Student: Which surface does this nanobody cover on its target, pseudo histidine-containing phosphotransfer protein 2 from a flowering plant?

The target sequence is: MEYSNLRRQIIFMKKNLFDQGYLDEQFNQLEELQDESSPNFVEEVAALFFKDSSRLLTNIEQAIDKYPQDFYRLDSLVQQLKGSGSSIGALRMKNECSVFKVNCNDRNLEGCRRSLQKMKREHATLKQKLESYFQLLRQVGPRDYAVSSRK

The starting nanobody is: QVQLVETGGGLVQPGGSLRLSCTASGYTFGDYAMNWVRQAPGKGLEWLSGITSSGSRTYYVDSVKGRFTISRDNAKNTLYLQMNSLQPDDTAVYFCARSLAGTESLEAMDYWGQGTQVTVSS

Structure prediction before any mutation:
Amino acid sequence: MEYSNLRRQIIFMKKNLFDQGYLDEQFNQLEELQDESSPNFVEEVAALFFKDSSRLLTNIEQAIDKYPQDFYRLDSLVQQLKGSGSSIGALRMKNECSVFKVNCNDRNLEGCRRSLQKMKREHATLKQKLESYFQLLRQVGPRDYAVSSRK
Amino acid sequence: QVQLVETGGGLVQPGGSLRLSCTASGYTFGDYAMNWVRQAPGKGLEWLSGITSSGSRTYYVDSVKGRFTISRDNAKNTLYLQMNSLQPDDTAVYFCARSLAGTESLEAMDYWGQGTQVTVSS
Repeated sequence: MEYSNLRRQIIFMKKNLFDQGYLDEQFNQLEELQDESSPNFVEEVAALFFKDSSRLLTNIEQAIDKYPQDFYRLDSLVQQLKGSGSSIGALRMKNECSVFKVNCNDRNLEGCRRSLQKMKREHATLKQKLESYFQLLRQVGPRDYAVSSRK
Repeated sequence: QVQLVETGGGLVQPGGSLRLSCTASGYTFGDYAMNWVRQAPGKGLEWLSGITSSGSRTYYVDSVKGRFTISRDNAKNTLYLQMNSLQPDDTAVYFCARSLAGTESLEAMDYWGQGTQVTVSS
């Protein structure tokens, strides 16, 4: 009964993450890679993403401050962040990376600064939501995590 | 600073073999999946092969299955592609690329090497 309720909460939370545009189908592909030999794989990849993306956001902020006219540098950094986000299906992050790239193409520095601040907010929000999701998954165990990811 | 450097390209006759290497630096190599991608003259990028961070799973596009073998040595921070039975259609620039997880999606590759030229000619 309590276990069945936890499974429903997990399914519902994941559905909300997709419906609200925080995740896209790449996340399901990531979950398909998790199995009994890699029982925490998705959580470990997500942790790696947040470590890398936090560093990239700091680097973009520093580049805007130090080299505000070097839009090639800014575009290159955000392309790396977009690629990283694509691996886990971070849809809101990917979309904001695309907006940043448009601002780079337009040489719109203030647009880049605005987009950076939104990227930082979306990064923090996604991190909190995925931490909540993984916390629920830990309560049901690694085997049920893999089962719950199947469609 | 992440760097990926490919070596081992060259000129080879049809039916020959080459082994490509990709040396990684600036990150923990064993935490990431790795991929080989090629670009033939005048054509787009083609994903060829991928390997998981541990090396436990490997993936191939159908056109290279049985001829190409991807492997990695995490102690040496090096990715390999053994290419056998090479044909003129295999002529391309070959890139290694990093991804967080196994994928065929070129969009998901966040760091790329500079590429190494492989030319197969009779």

Tutor: It covers a mostly helical face, where hydrophobic L48 and F49 lie among polar Q80, S84, S86 and S87, acidic D52 and the loop residue D35. Numbering runs sequentially along each chain, without an antibody scheme. Every structure and outcome here is a computed prediction, unconfirmed by experiment.

Student: What does R57S+A101K do?

Tutor: The binder's R57, in CDR2, forms a salt bridge with target D35, while A101 in CDR3 grazes target L30, L33 and F41. This mutant ranks far worse than the start, and no reliable complex emerges. Losing the charge pair could be responsible, as could putting lysine beside hydrophobic residues.

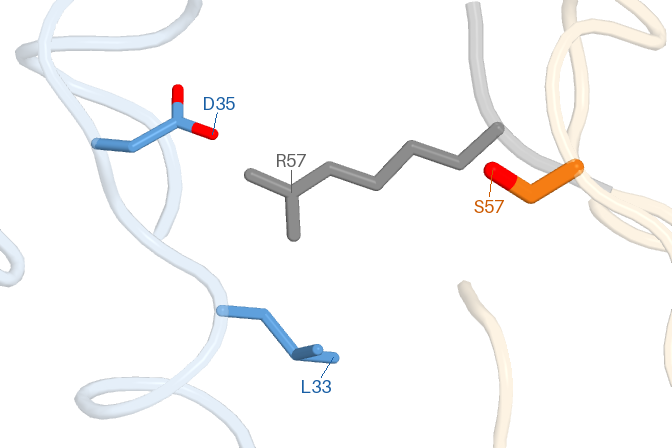
R57S near target L33 and D35, with the old side chain gray, the new one orange and target residues blue. Each close-up shows one of several predicted models, with close polar atoms joined by dashes; only those that persist from model to model count as bonds in the text.

Student: And L100N+D110N+Y111L?

Tutor: All are in CDR3. L100 rests against target L48, F49, S84 and S87, D110 sits near the similarly charged target D52, and Y111 hydrogen-bonds to target Q80. Computed binding goes down sharply, leaving the placement uncertain. Any relief of repulsion is probably outweighed by lost packing or hydrogen bonding.

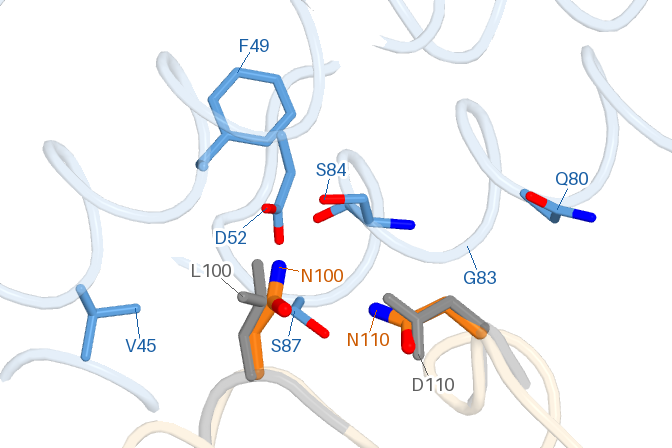
L100N and D110N overlaid on the earlier pose, with target V45, F49, D52, Q80, S84 and S87.

Student: How about Y32H+R57N+Y111Q?

Tutor: Y32, in CDR1, lies against target L48 and hydrogen-bonds to D52, while R57 and Y111 engage target D35 and Q80. The mutant is far inferior by the score. It has no dependable pose, and although shorter side chains may miss these partners, no single replacement can be blamed.

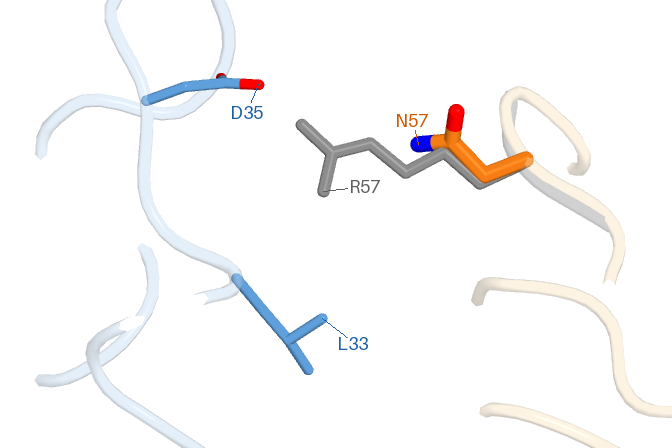
R57N overlaid on the earlier pose, beside target L33 and D35.

Student: What happens with L100E+E107T+D110N?

Tutor: Besides L100 on the hydrophobic patch and D110 near target D52, this changes CDR3's E107, which hydrogen-bonds to target S86. It comes out far behind in the prediction, without a settled position. Burying a carboxylate where leucine sat is one plausible cost.

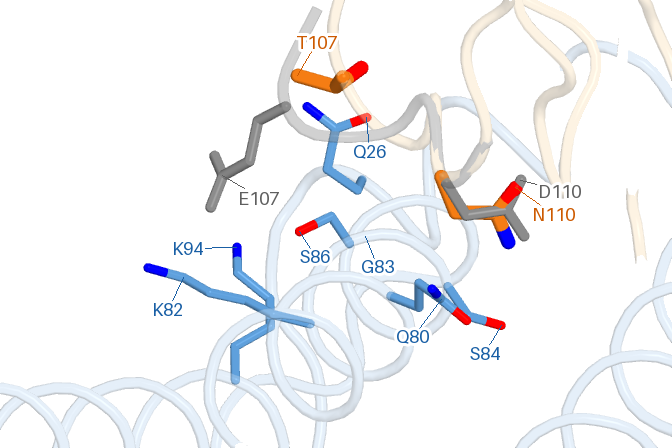
E107T and D110N overlaid on the earlier pose, with target residues including Q80, G83, S84 and S86.

Student: What about S105N alone?

Tutor: S105, in CDR3, has no consistent contact with the target. The mutant ranks better and becomes the incumbent, the design that subsequent replacements build on. N105 brushes target Q26 and S86, so the longer amide may reach this polar edge, though such light contact is a thin explanation.

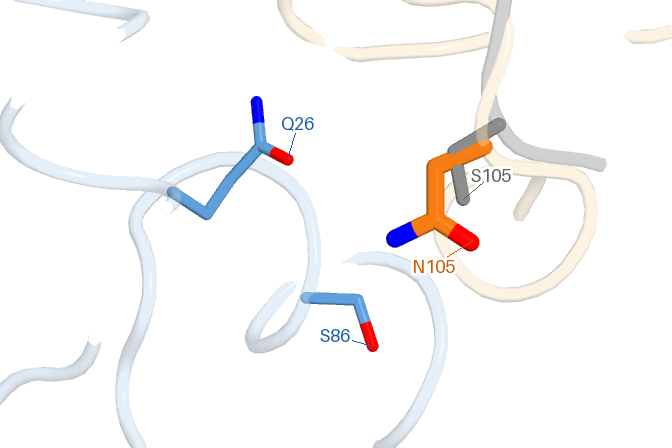
S105N beside target Q26 and S86.

Student: What does A108L do on that background?

Tutor: A108, in CDR3, nestles against target S86 and S87 and makes a backbone hydrogen bond to S87. The replacement is predicted to impair binding severely. With no trustworthy pose, I can only suggest that leucine is too bulky for the loop as it sits here.

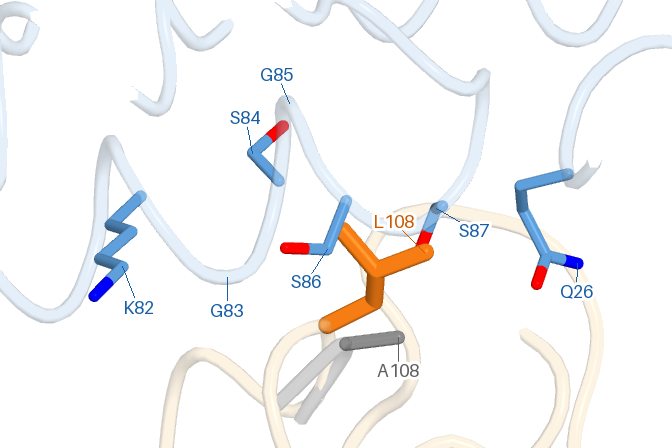
A108L overlaid on the earlier pose, with target residues including Q26, S86 and S87.

Student: And Y32E+S99A+G102D?

Tutor: Y32 contacts target L48 and D52, while in CDR3, S99 skims target S87 and G102 skims target L33. The mutant ranks far worse than the incumbent and cannot be placed reliably. An acid facing D52 and another beside hydrophobic L33 both look unfavorable, but their effects are not separated.

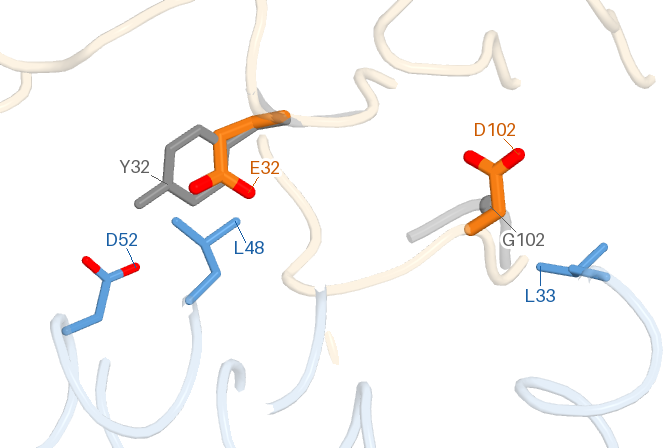
Y32E and G102D overlaid on the earlier pose, with target L33, L48 and D52.

Student: How does R57K+G102Y+A108L fare?

Tutor: In the incumbent, R57 pairs with target D35 and hydrogen-bonds to the backbone of L33. G102 hardly reaches that leucine, and A108 lies on target S86 and S87. Computed binding goes up, and all three replacements are carried forward. K57 keeps the salt bridge but loses the backbone bond, Y102 packs against target L33, and L108 adds target Q26 while retaining alanine's contacts.

The added packing may explain the gain. Yet A108L alone is heavily penalized, so its effect evidently depends on its companions, perhaps because they shift how the loop sits.

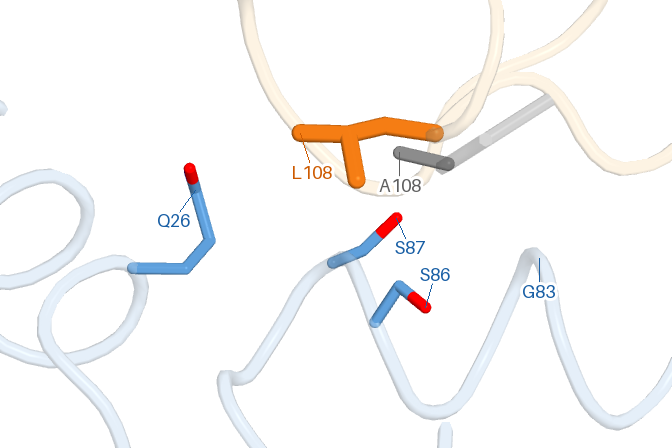
A108L with target Q26, G83, S86 and S87.

Student: What follows from Y111R?

Tutor: Y111 both leans on target Q80 and hydrogen-bonds to it. The mutant is far inferior by the score, with no clear binding arrangement. Arginine can also donate hydrogen bonds, which suggests that the ring's shape matters or that a positive charge fits poorly here.

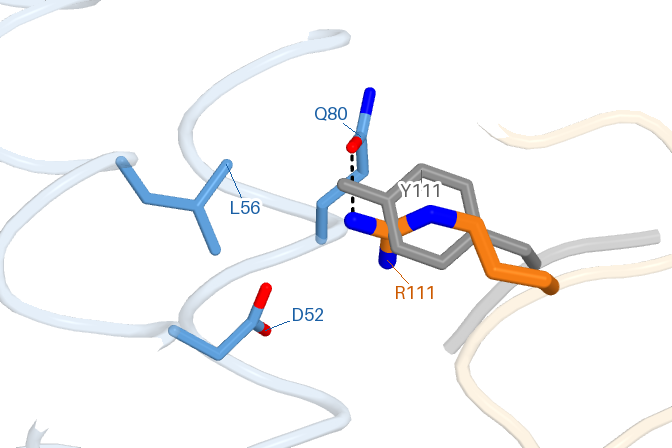
Y111R overlaid on the earlier pose, with target D52, L56 and Q80.

Student: And S99A+T103S?

Tutor: Neither CDR3 residue touches the target consistently in the incumbent. The mutant comes out ahead in the prediction, and both replacements stay. The new residues make no steady contact either, so the contacts do not explain the gain. An effect on loop shape is possible.

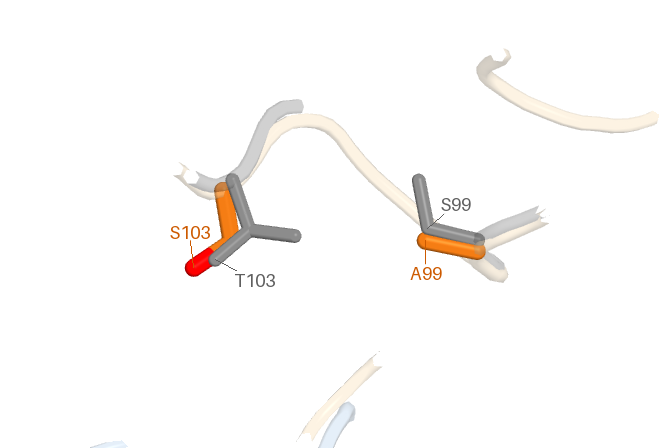
S99A and T103S, with no target residue near enough to draw.

Student: What does M109F change?

Tutor: M109, in CDR3, only grazes target G83. Computed binding is about level, so the incumbent keeps methionine. Phenylalanine makes the same faint contact, apparently finding no extra surface to cover.

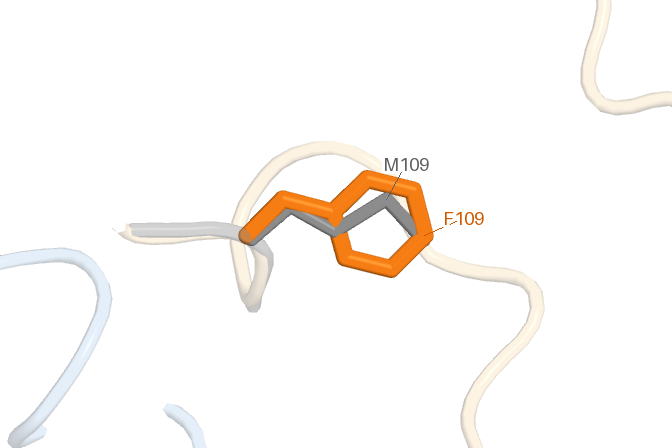
M109F, with no target residue close enough to show.

Student: How about E107D?

Tutor: By now E107 touches target G83 and S86 only lightly. The mutant ranks about the same, and glutamate stays. Aspartate keeps the charge and those light contacts, suggesting that the extra reach matters little.

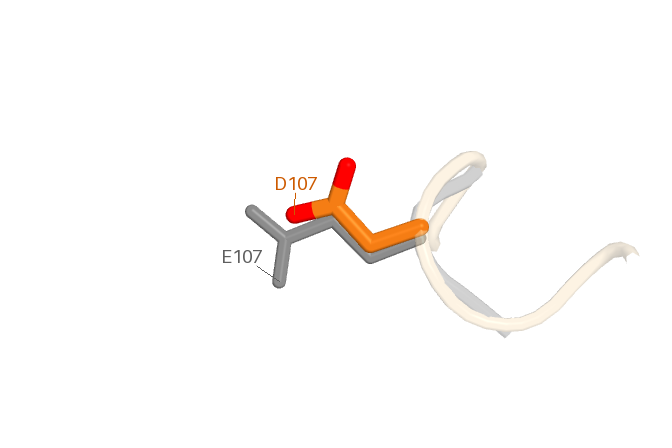
E107D, with no target residue within drawing range.

Student: What about D31E+R98N?

Tutor: D31, in CDR1, rests on target L48, and R98, in CDR3, forms a salt bridge with target D52. The pair is predicted to impair binding greatly, and the pose becomes uncertain. Losing the positive partner for D52 seems the likelier cause, although the longer acid may contribute.

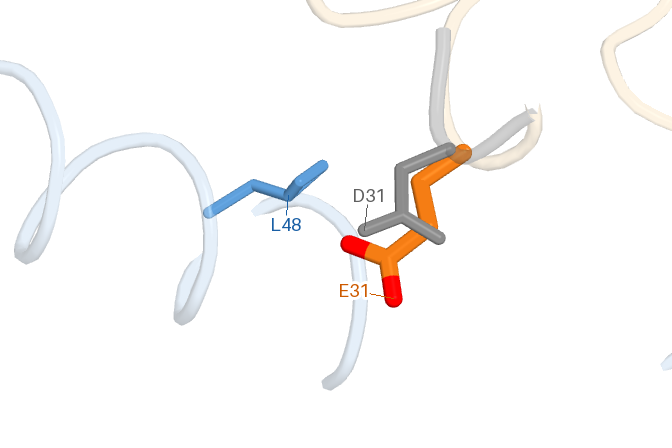
D31E overlaid on the earlier pose, beside target L48.

Student: And R98Y+L100V+Y111T?

Tutor: R98 pairs with target D52, L100 fits against target V45, F49, S84 and S87, and Y111 holds target Q80. This mutant comes out far behind in the prediction, with no credible placement. Tyrosine lacks the charge, valine has less reach and threonine has no ring, any of which might account for it.

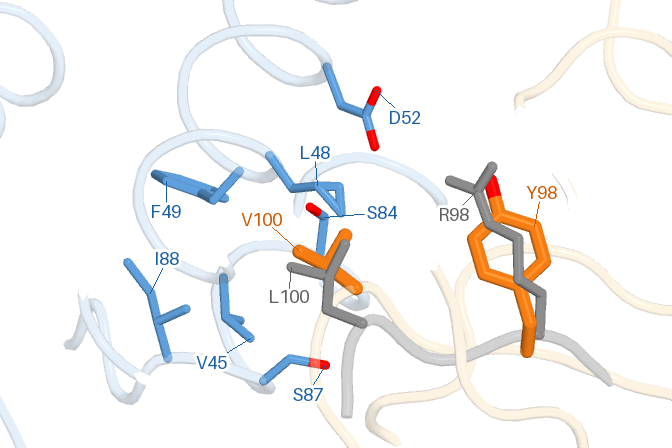
L100V and R98Y overlaid on the earlier pose, with target residues including V45, F49, D52 and S87.

Student: What does L108P do?

Tutor: L108 contacts target Q26, S86 and S87, with a backbone hydrogen bond to S87. Computed binding goes down steeply, and no reliable pose remains. Proline restricts the backbone and lacks an amide hydrogen, so it may disrupt that bond or bend the loop.

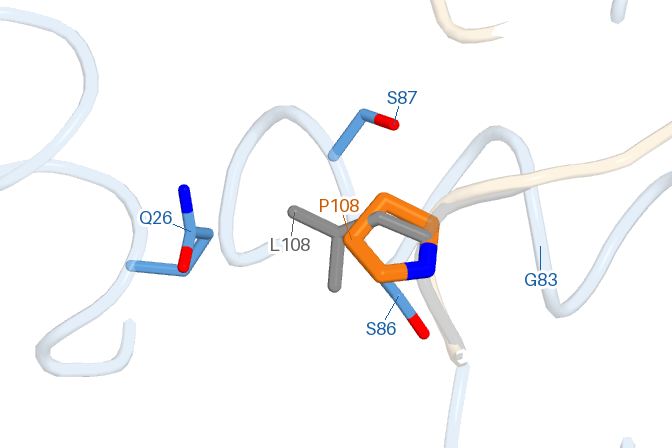
L108P overlaid on the earlier pose, with target Q26, G83, S86 and S87.

Student: Which design is best overall?

Tutor: The one carrying R57K+S99A+G102Y+T103S+S105N+A108L, which ranks far better than the start and has a confidently predicted interface.

Its sequence is: QVQLVETGGGLVQPGGSLRLSCTASGYTFGDYAMNWVRQAPGKGLEWLSGITSSGSKTYYVDSVKGRFTISRDNAKNTLYLQMNSLQPDDTAVYFCARALAYSENLELMDYWGQGTQVTVSS

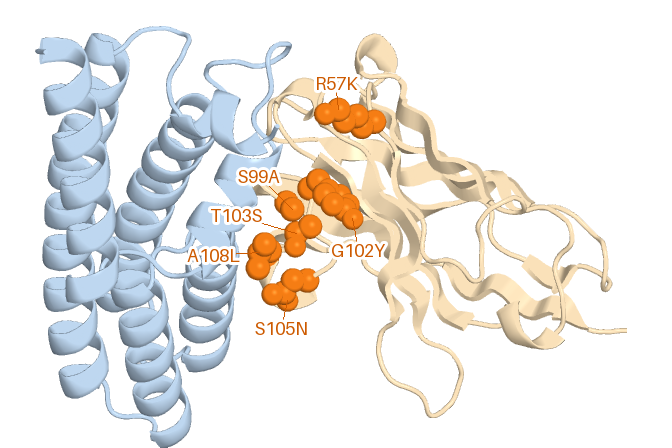
The final complex, with the target pale blue, the binder pale orange and side chains that differ from the start as orange spheres.

Student: So what does this target want from a binder?

Tutor: The predictions favor an interface carried mainly by CDR3, with hydrophobic or aromatic side chains for packing: L100 on target V45 and F49, A101 on target F41, and Y102 on target L33. They favor positive partners for the target's acids, K57 for D35 and R98 for D52, and tyrosines that both pack and hydrogen-bond, Y32 at target L48 and D52 and Y111 at target Q80. Much of this rests on combined replacements, so individual contributions remain uncertain.

Binder position 108 appears to need its backbone bond to target S87, and leucine there is favored in the company of K57 and Y102 but not alone. The lightly touching positions 107 and 109 tolerate similar side chains. The predictions argue against proline at 108, arginine at 111, and combinations that remove the salt bridges or put polar or charged groups against the hydrophobic patch.